Nanobody design against a Chloroflexota PIN family toxin

This site asks a binder to deal with charge and grease side by side. The target, a putative PIN family toxin component of a toxin-antitoxin system from Chloroflexota, presents helices and loops on which aspartates, glutamates and glutamines lie among valine, leucine and isoleucine. Covering the nonpolar groups risks stripping water from their polar neighbours, which then need new partners.

The target sequence is: MRVLLDTNILISYLLHPDSDSPVVQIVEAAVLGHFTLLLPEALLAELAARIATKPYLAQRIKPEQLAQLADILRDVAVTVPRIAQAIPAVTRDPKDDYLLAYALVGQADCLVTGDDDLLALGNRAGIAILSPRAFWETFSG

The starting nanobody is: QVQLQESGGGLVQAGGSLRLSCAVSGIKVSKRRMYWYRQAPGKQRELVAIIYKNGSTEYADSAKGRFTISRDNTKNTVYLQMDNLKPEDTAVYYCNAYEDGIMYWGQGTQVTVSS

Predicted starting complex, target first:
């Protein structure tokens, strides 16, 4: 099973990596190899930029945490190459269009997100769009 | 200072067993998740097993049924019992834990499984 995680899932993981939340369980399952994690080529750079530019994240997430996660994810994930084509405007938010485009190109079975606009699409082009809790209940059930 | 030190690696014939130990100081193994990773030459690092605070465990598919992670809270030590070893289990094995969001690693112990 091929799964793309929303960038916000990885941020939530970095904030509380030792919690028992569905977010941490999903990242741990990816690192254990229980499913194939898809990683867009530029995602780690975008994550770094987002943490550096948001004071509440920069105060809570140490640079070492991100570096260590990046090393682990590069070891276990399948990279989805940069999309050279223009990304279609399917939703109200270009970030959501970006995630959907990478899920399509990467041949994802699931896109895991907390974004209500994406969740409202349900199943799109053979991709199940699921909240972290819904994904974890389906996957672990 | 958080320190982890692995031991118990060595050369073993296929089908054999080894028990790895991870001696931990600076944190309590009973109060967090503990992890075993491995890395074979020329391959990517692989998470093998987790033991949770409540003592429950999770394993990679490659290890499930053959490996058992456990801990001794009085010795502050984590173990990896490896049974029915295969040549593809040949790797350096590392224990790992988080403290304040930072991963800490041991130096690793070499396991070599001959056919």
């Amino acid at each position: 099973m091929r799964v793309l995680l929303d960038t916000n899932i990885l941020i939530s993981y970095l904030l509380h990596p030792d919690s028992d939340s569905p977010v941490v369980q999903i990242v741990e399952a990816a690192v254990l190899g229980h499913f194939t994690l898809l990683l867009p080529e530029a995602l780690l750079a975008e994550l770094a930029a987002r943490i550096a530019t948001k004071p509440y994240l920069a105060q809570r997430i140490k640079p070492e945490q991100l570096a260590q996660l990046a090393d682990i994810l590069r070891d276990v994930a399948v990279t989805v190459p940069r999309i050279a084509q223009a990304i279609p405007a399917v939703t109200r938010d270009p970030k959501d269009d970006y995630l959907l485009a990478y899920a399509l190109v990467g041949q994802a079975d699931c896109l895991v997100t907390g974004d209500d606009d994406l969740l409202a699409l349900g199943n799109r082009a053979g991709i199940a769009i699921l909240s972290p809790r819904a994904f974890w209940e389906t996957f672990s059930g | 200072q958080v320190q982890l030190q692995e031991s118990g690696g060595g050369l073993v014939q296929a089908g054999g067993s080894l028990r790895l130990s991870c001696a931990v100081s600076g944190i309590k193994v009973s109060k967090r998740r503990m992890y075993w990773y491995r890395q074979a030459p020329g391959k990517q690092r692989e998470l093998v097993a987790i033991i949770y605070k409540n003592g429950s465990t999770e394993y990679a598919d490659s290890a499930k049924g053959r490996f058992t992670i456990s801990r001794d809270n009085t010795k502050n030590t984590v173990y990896l019992q490896m049974d029915n070893l295969k040549p593809e289990d040949t790797a350096v094995y590392y224990c790992n834990a988080y403290e304040d969001g930072i991963m800490y690693w041991g130096q690793g112990t070499q396991v070599t499984v001959s056919s």

Every structure here is a prediction, and every effect on binding is computed from the modelled interface rather than measured. Residues are numbered sequentially along each chain, not by an antibody scheme. Each candidate is built from and compared with the reference, the best design up to that point.

Consider I50N, which is predicted to worsen binding greatly. In the reference, this CDR2 isoleucine rests against E28 and L32 on a target helix. With asparagine, the nanobody cannot be placed reliably, so its new contacts are unknown. A polar amide is probably a poor cover for leucine and the carbon stem of glutamate.

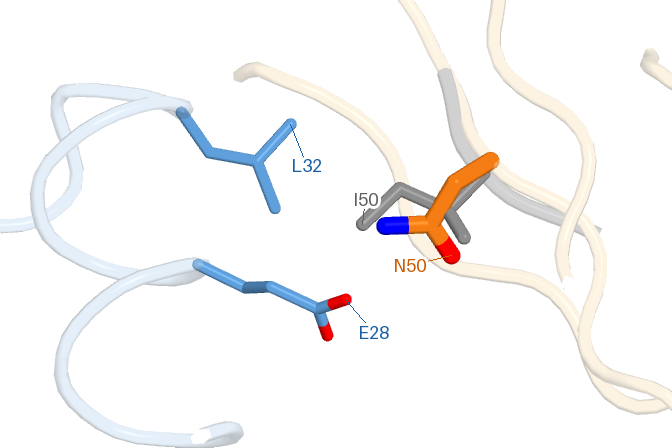
I50N is laid onto the reference pose near target E28 and L32, with the old side chain gray, the new one orange and target residues blue. Each close-up shows one of several predicted models, with close polar atoms joined by dashes; the description keeps to bonds found in a majority of the models.

The binder variant carrying R33H and I102S loses much of its predicted affinity. R33 in CDR1 forms salt bridges with target D18, D20 and E28 and hydrogen bonds to the backbone of target D18 and S19. I102 in CDR3 lies against target K62, E64 and Q65. The variant has no dependable binding geometry. Histidine is shorter than arginine and mostly neutral, and serine offers little nonpolar surface, so either substitution could be responsible.

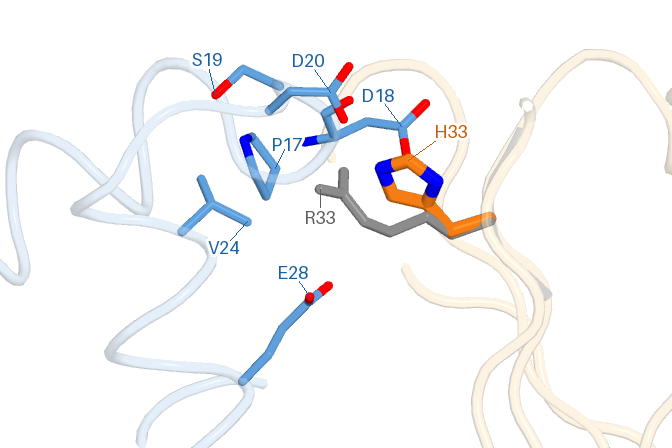
R33H is laid onto the reference pose among target P17, D18, S19, D20, V24 and E28.

The I50T variant's computed affinity for the target falls sharply. Threonine keeps the branched shape of the isoleucine that meets target E28 and L32, but it is smaller and carries a hydroxyl. The modelled complex becomes uncertain, suggesting that branching alone is not enough.

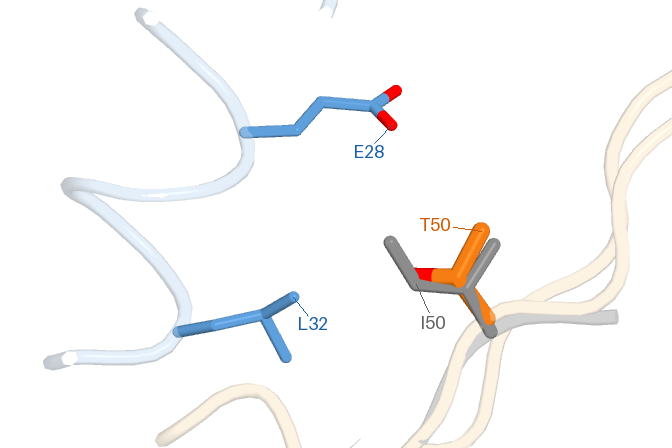
I50T is shown with target E28 and L32.

Consider Y35R with Y59D, which together are expected to weaken binding severely. Y35 in CDR1 hydrogen bonds to target E28, and Y59 in CDR2 bonds through its own backbone to target H34. Arginine might seem a natural partner for glutamate, but no trustworthy arrangement emerges. Both aromatic rings go at once, so the loss cannot be assigned to either.

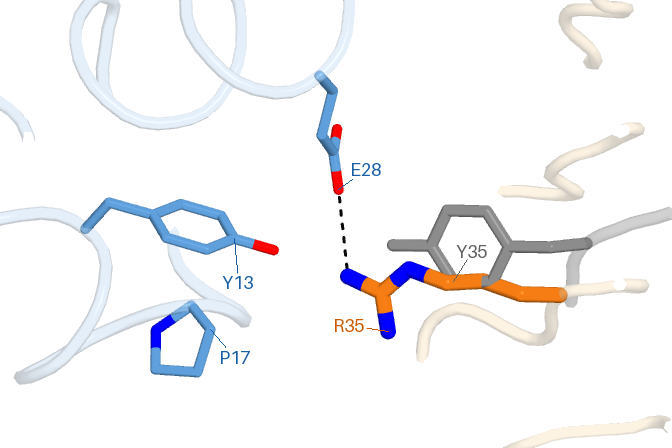
Y35R is shown with target Y13, P17 and E28.

The K31N variant of the binder keeps about the same predicted affinity. This CDR1 lysine only grazes target D18, and asparagine makes no persistent contact, so the position appears peripheral. The starting design remains the reference.

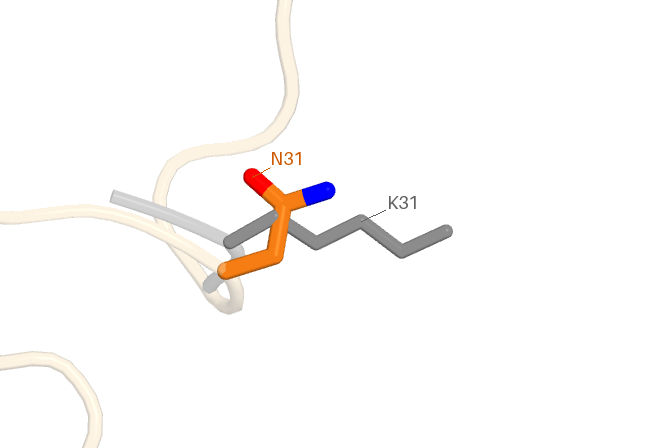
K31N is shown with no target residue close enough to draw.

The I102L variant's modelled affinity increases. Leucine at this CDR3 position lies against target K62, E64 and Q65, just as isoleucine does. These polar residues have carbon stems that can support a nonpolar side chain, and leucine's different branching may fit them better, though the unchanged partners do not explain the gain. I102L is carried forward.

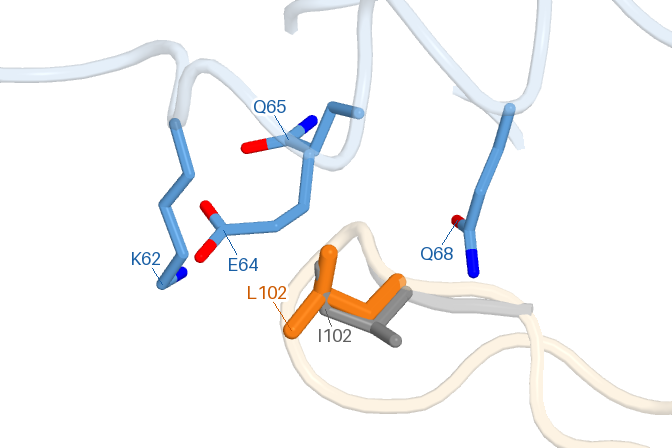
I102L is shown with target K62, E64, Q65 and Q68.

Consider Y59G, which is computed to make binding far weaker. The hydrogen bond from this CDR2 backbone to target H34 disappears, leaving only glancing contact with target L32 and H34. Elsewhere, binder Y98 stops packing against target Y13. Glycine has the backbone atoms for the same bond, so the tyrosine side chain probably helps hold them in position.

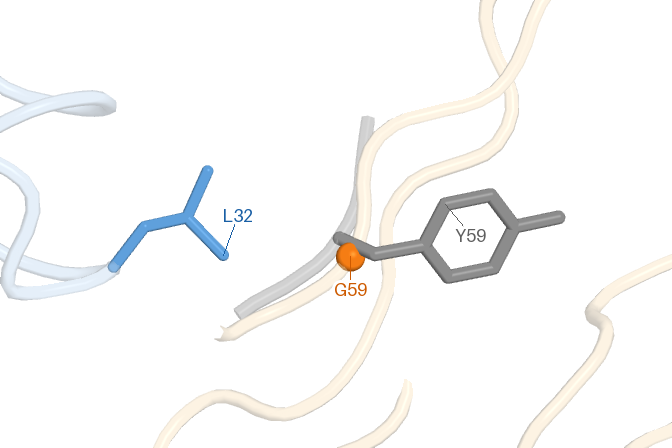
Y59G is shown with target L32.

The I50T variant, now built on the reference containing L102, again loses a great deal of predicted affinity. Here threonine only brushes target E28 and gives up isoleucine's contact with target L32. This supports the inference that position 50 needs enough nonpolar bulk to reach both.

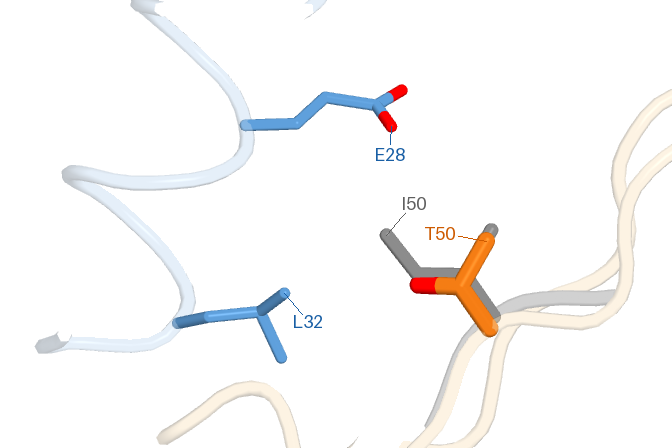
I50T in the L102 background is shown with target E28 and L32.

The M103E variant's expected affinity drops steeply. M103 in CDR3 lies across target Q68 and I72, and its backbone hydrogen bonds to that glutamine. The glutamate variant finds no convincing placement, plausibly because a charge is costly to bury against isoleucine.

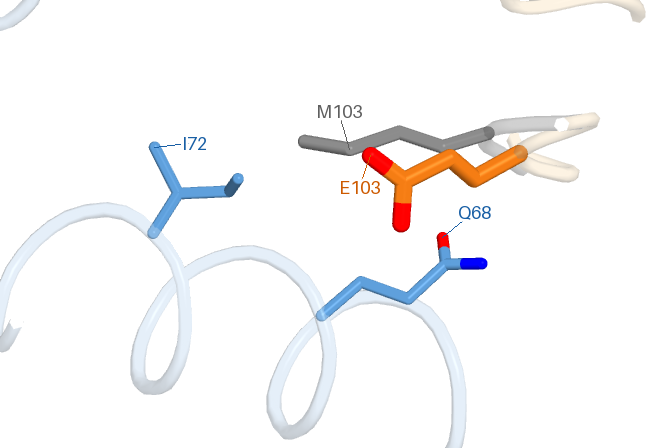
M103E is laid onto the reference pose beside target Q68 and I72.

Consider Y98L, which is predicted to improve binding. The CDR3 tyrosine hydrogen bonds to target Y13 and packs against both it and target P17. Leucine keeps only the proline contact, and a salt bridge from binder R45 to target D71 also goes. These losses do not account for the improvement, although a compact nonpolar group may sit more easily beside proline. Y98L joins the reference.

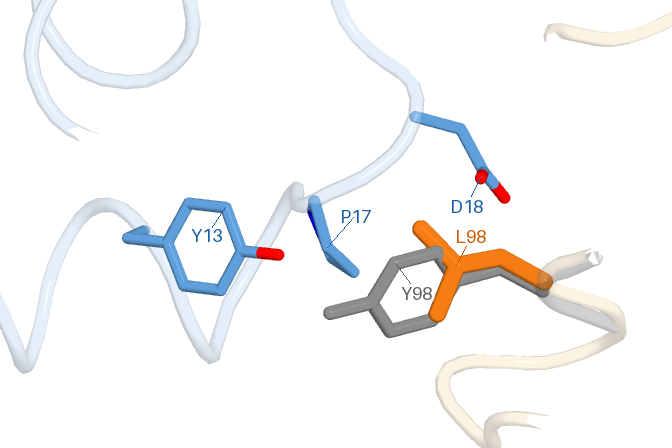
Y98L is shown with target Y13, P17 and D18.

The L102K variant of the binder suffers a large loss of computed affinity. Where leucine rests on target K62, E64 and Q65, lysine holds no lasting contact, and the nanobody adopts a different pose. Although target E64 offers an opposite charge, the patch seems to prefer nonpolar cover, and target K62 may repel the new lysine.

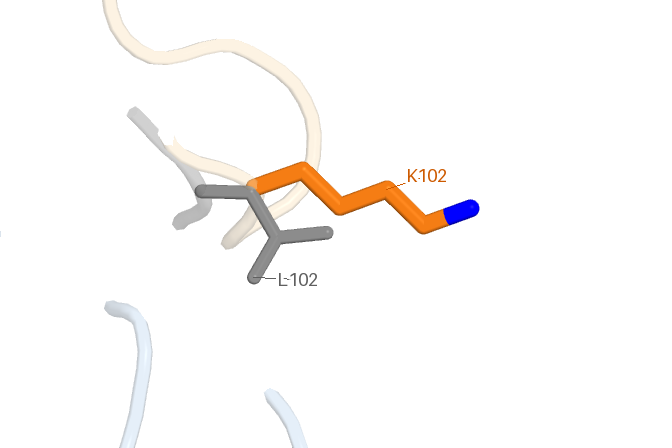
L102K is shown with the old binder laid onto the new pose and no target residue close enough to draw.

The M103T variant's predicted affinity decreases greatly. Methionine's contacts with target Q68 and I72 give way to a complex too uncertain to interpret. Threonine is neutral, so charge cannot be the only problem at this position. Both threonine and glutamate lack methionine's long nonpolar reach, which is the likelier shared explanation.

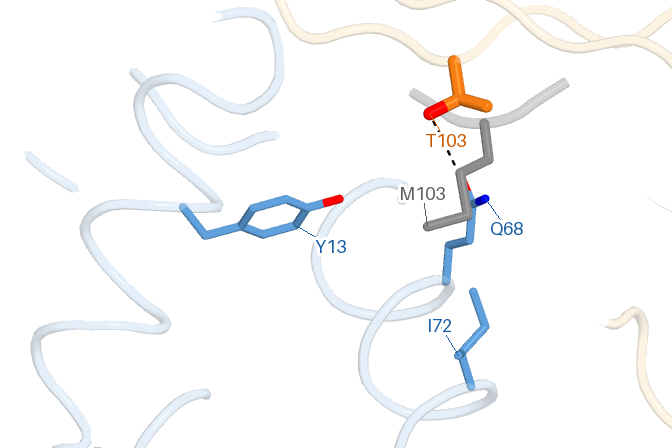
M103T is shown with target Y13, Q68 and I72.

Consider Y59L, which worsens modelled binding. Like glycine, leucine loses the backbone hydrogen bond to target H34 and only skims target L32 and H34, although binder D61 now bonds to that histidine. The penalty is milder than with glycine, perhaps because of this new bond or the retained bulk, but leucine does not appear to replace the ring.

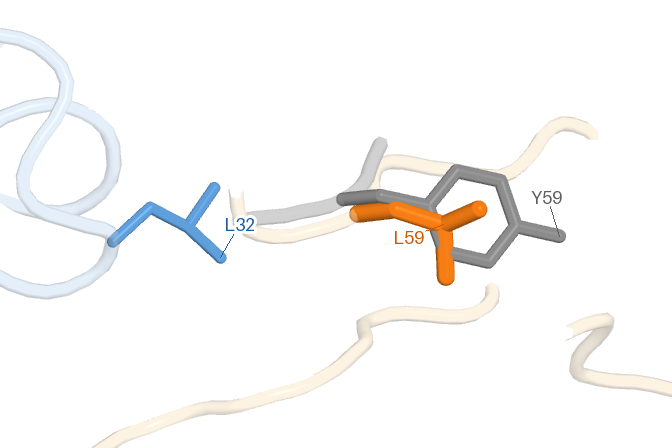
Y59L is shown with target L32.

The binder variant carrying Y52K and E58A, both in CDR2, gains predicted affinity. Position 52 trades a hydrogen bond to target E28 for one to target Q25. Position 58 keeps a faint contact with target L32 and loses one with target H34. Binder K53 now packs against target D18 and bonds to its backbone. Binder R33 bonds to D18 through its own backbone instead of the aspartate's, and stops packing against target E28.

Adding a lysine and removing a glutamate both make the binder more positive, which plausibly suits this acidic surface. Neither substitution is tested alone, so neither can take the credit, and both are carried forward.

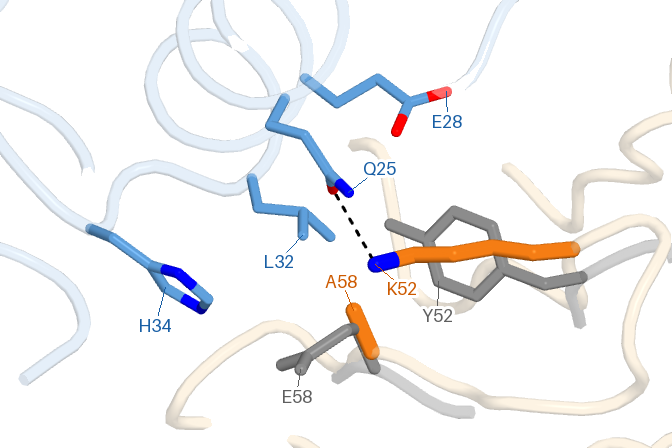
Y52K and E58A are shown with target Q25, E28, L32 and H34.

The G101K variant's computed affinity is roughly maintained. The CDR3 glycine bonds through its backbone to target Q65, whereas lysine bonds to the backbone of target L15 and R60 and lies against target P17 and Q65. Binder L98 gains contact with target D18, and binder R33 reverts to bonding that residue's backbone, but binder Y37 and R45 lose their packing against target I72. The gains and losses may cancel, and the substitution is not kept.

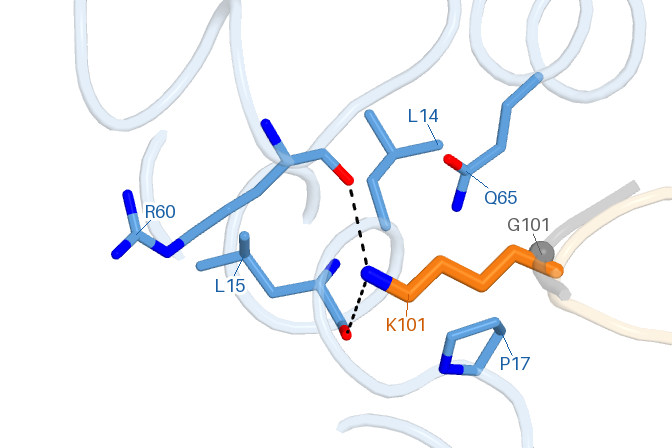
G101K is shown with target L14, L15, P17, R60 and Q65.

The best design overall carries Y52K, E58A, Y98L and I102L. It is predicted to bind far better than the starting nanobody, and its interface is modelled with confidence.

Its sequence is: QVQLQESGGGLVQAGGSLRLSCAVSGIKVSKRRMYWYRQAPGKQRELVAIIKKNGSTAYADSAKGRFTISRDNTKNTVYLQMDNLKPEDTAVYYCNALEDGLMYWGQGTQVTVSS

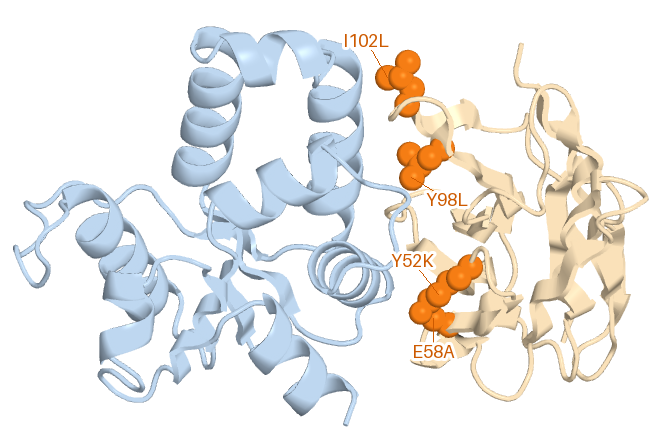
The whole final complex shows the target in pale blue and the binder in pale orange, with side chains that differ from the start as orange spheres.

The predictions favor a binder that meets the target's acidic patch with positive charge and hydrogen bond donors. Binder R33 pairs with target D20 and E28, K53 with target D18, Y35 with target E28 and K52 with target Q25. The support for K52 comes only in combination with A58, and R33 and Y35 are never changed alone. Tyrosine is preferred at binder position 59, apparently to position the backbone for target H34.

They also favor nonpolar side chains of adequate reach: isoleucine at binder position 50 against target E28 and L32, leucine at 98 against target P17, leucine at 102 across target K62, E64 and Q65, and methionine at 103 against target Q68 and I72. The binder's framework makes further, untested contacts, with L47 on target V31 and L32, Y37, R45 and W105 on target I72, and Q44 and R45 at target D75. The changes to avoid, by these predictions, are small polar residues at 50 or 103, lysine at 102, glutamate at 103 and loss of the ring at 59. Positive charge appears useful near the target's acids, provided it does not displace this nonpolar packing.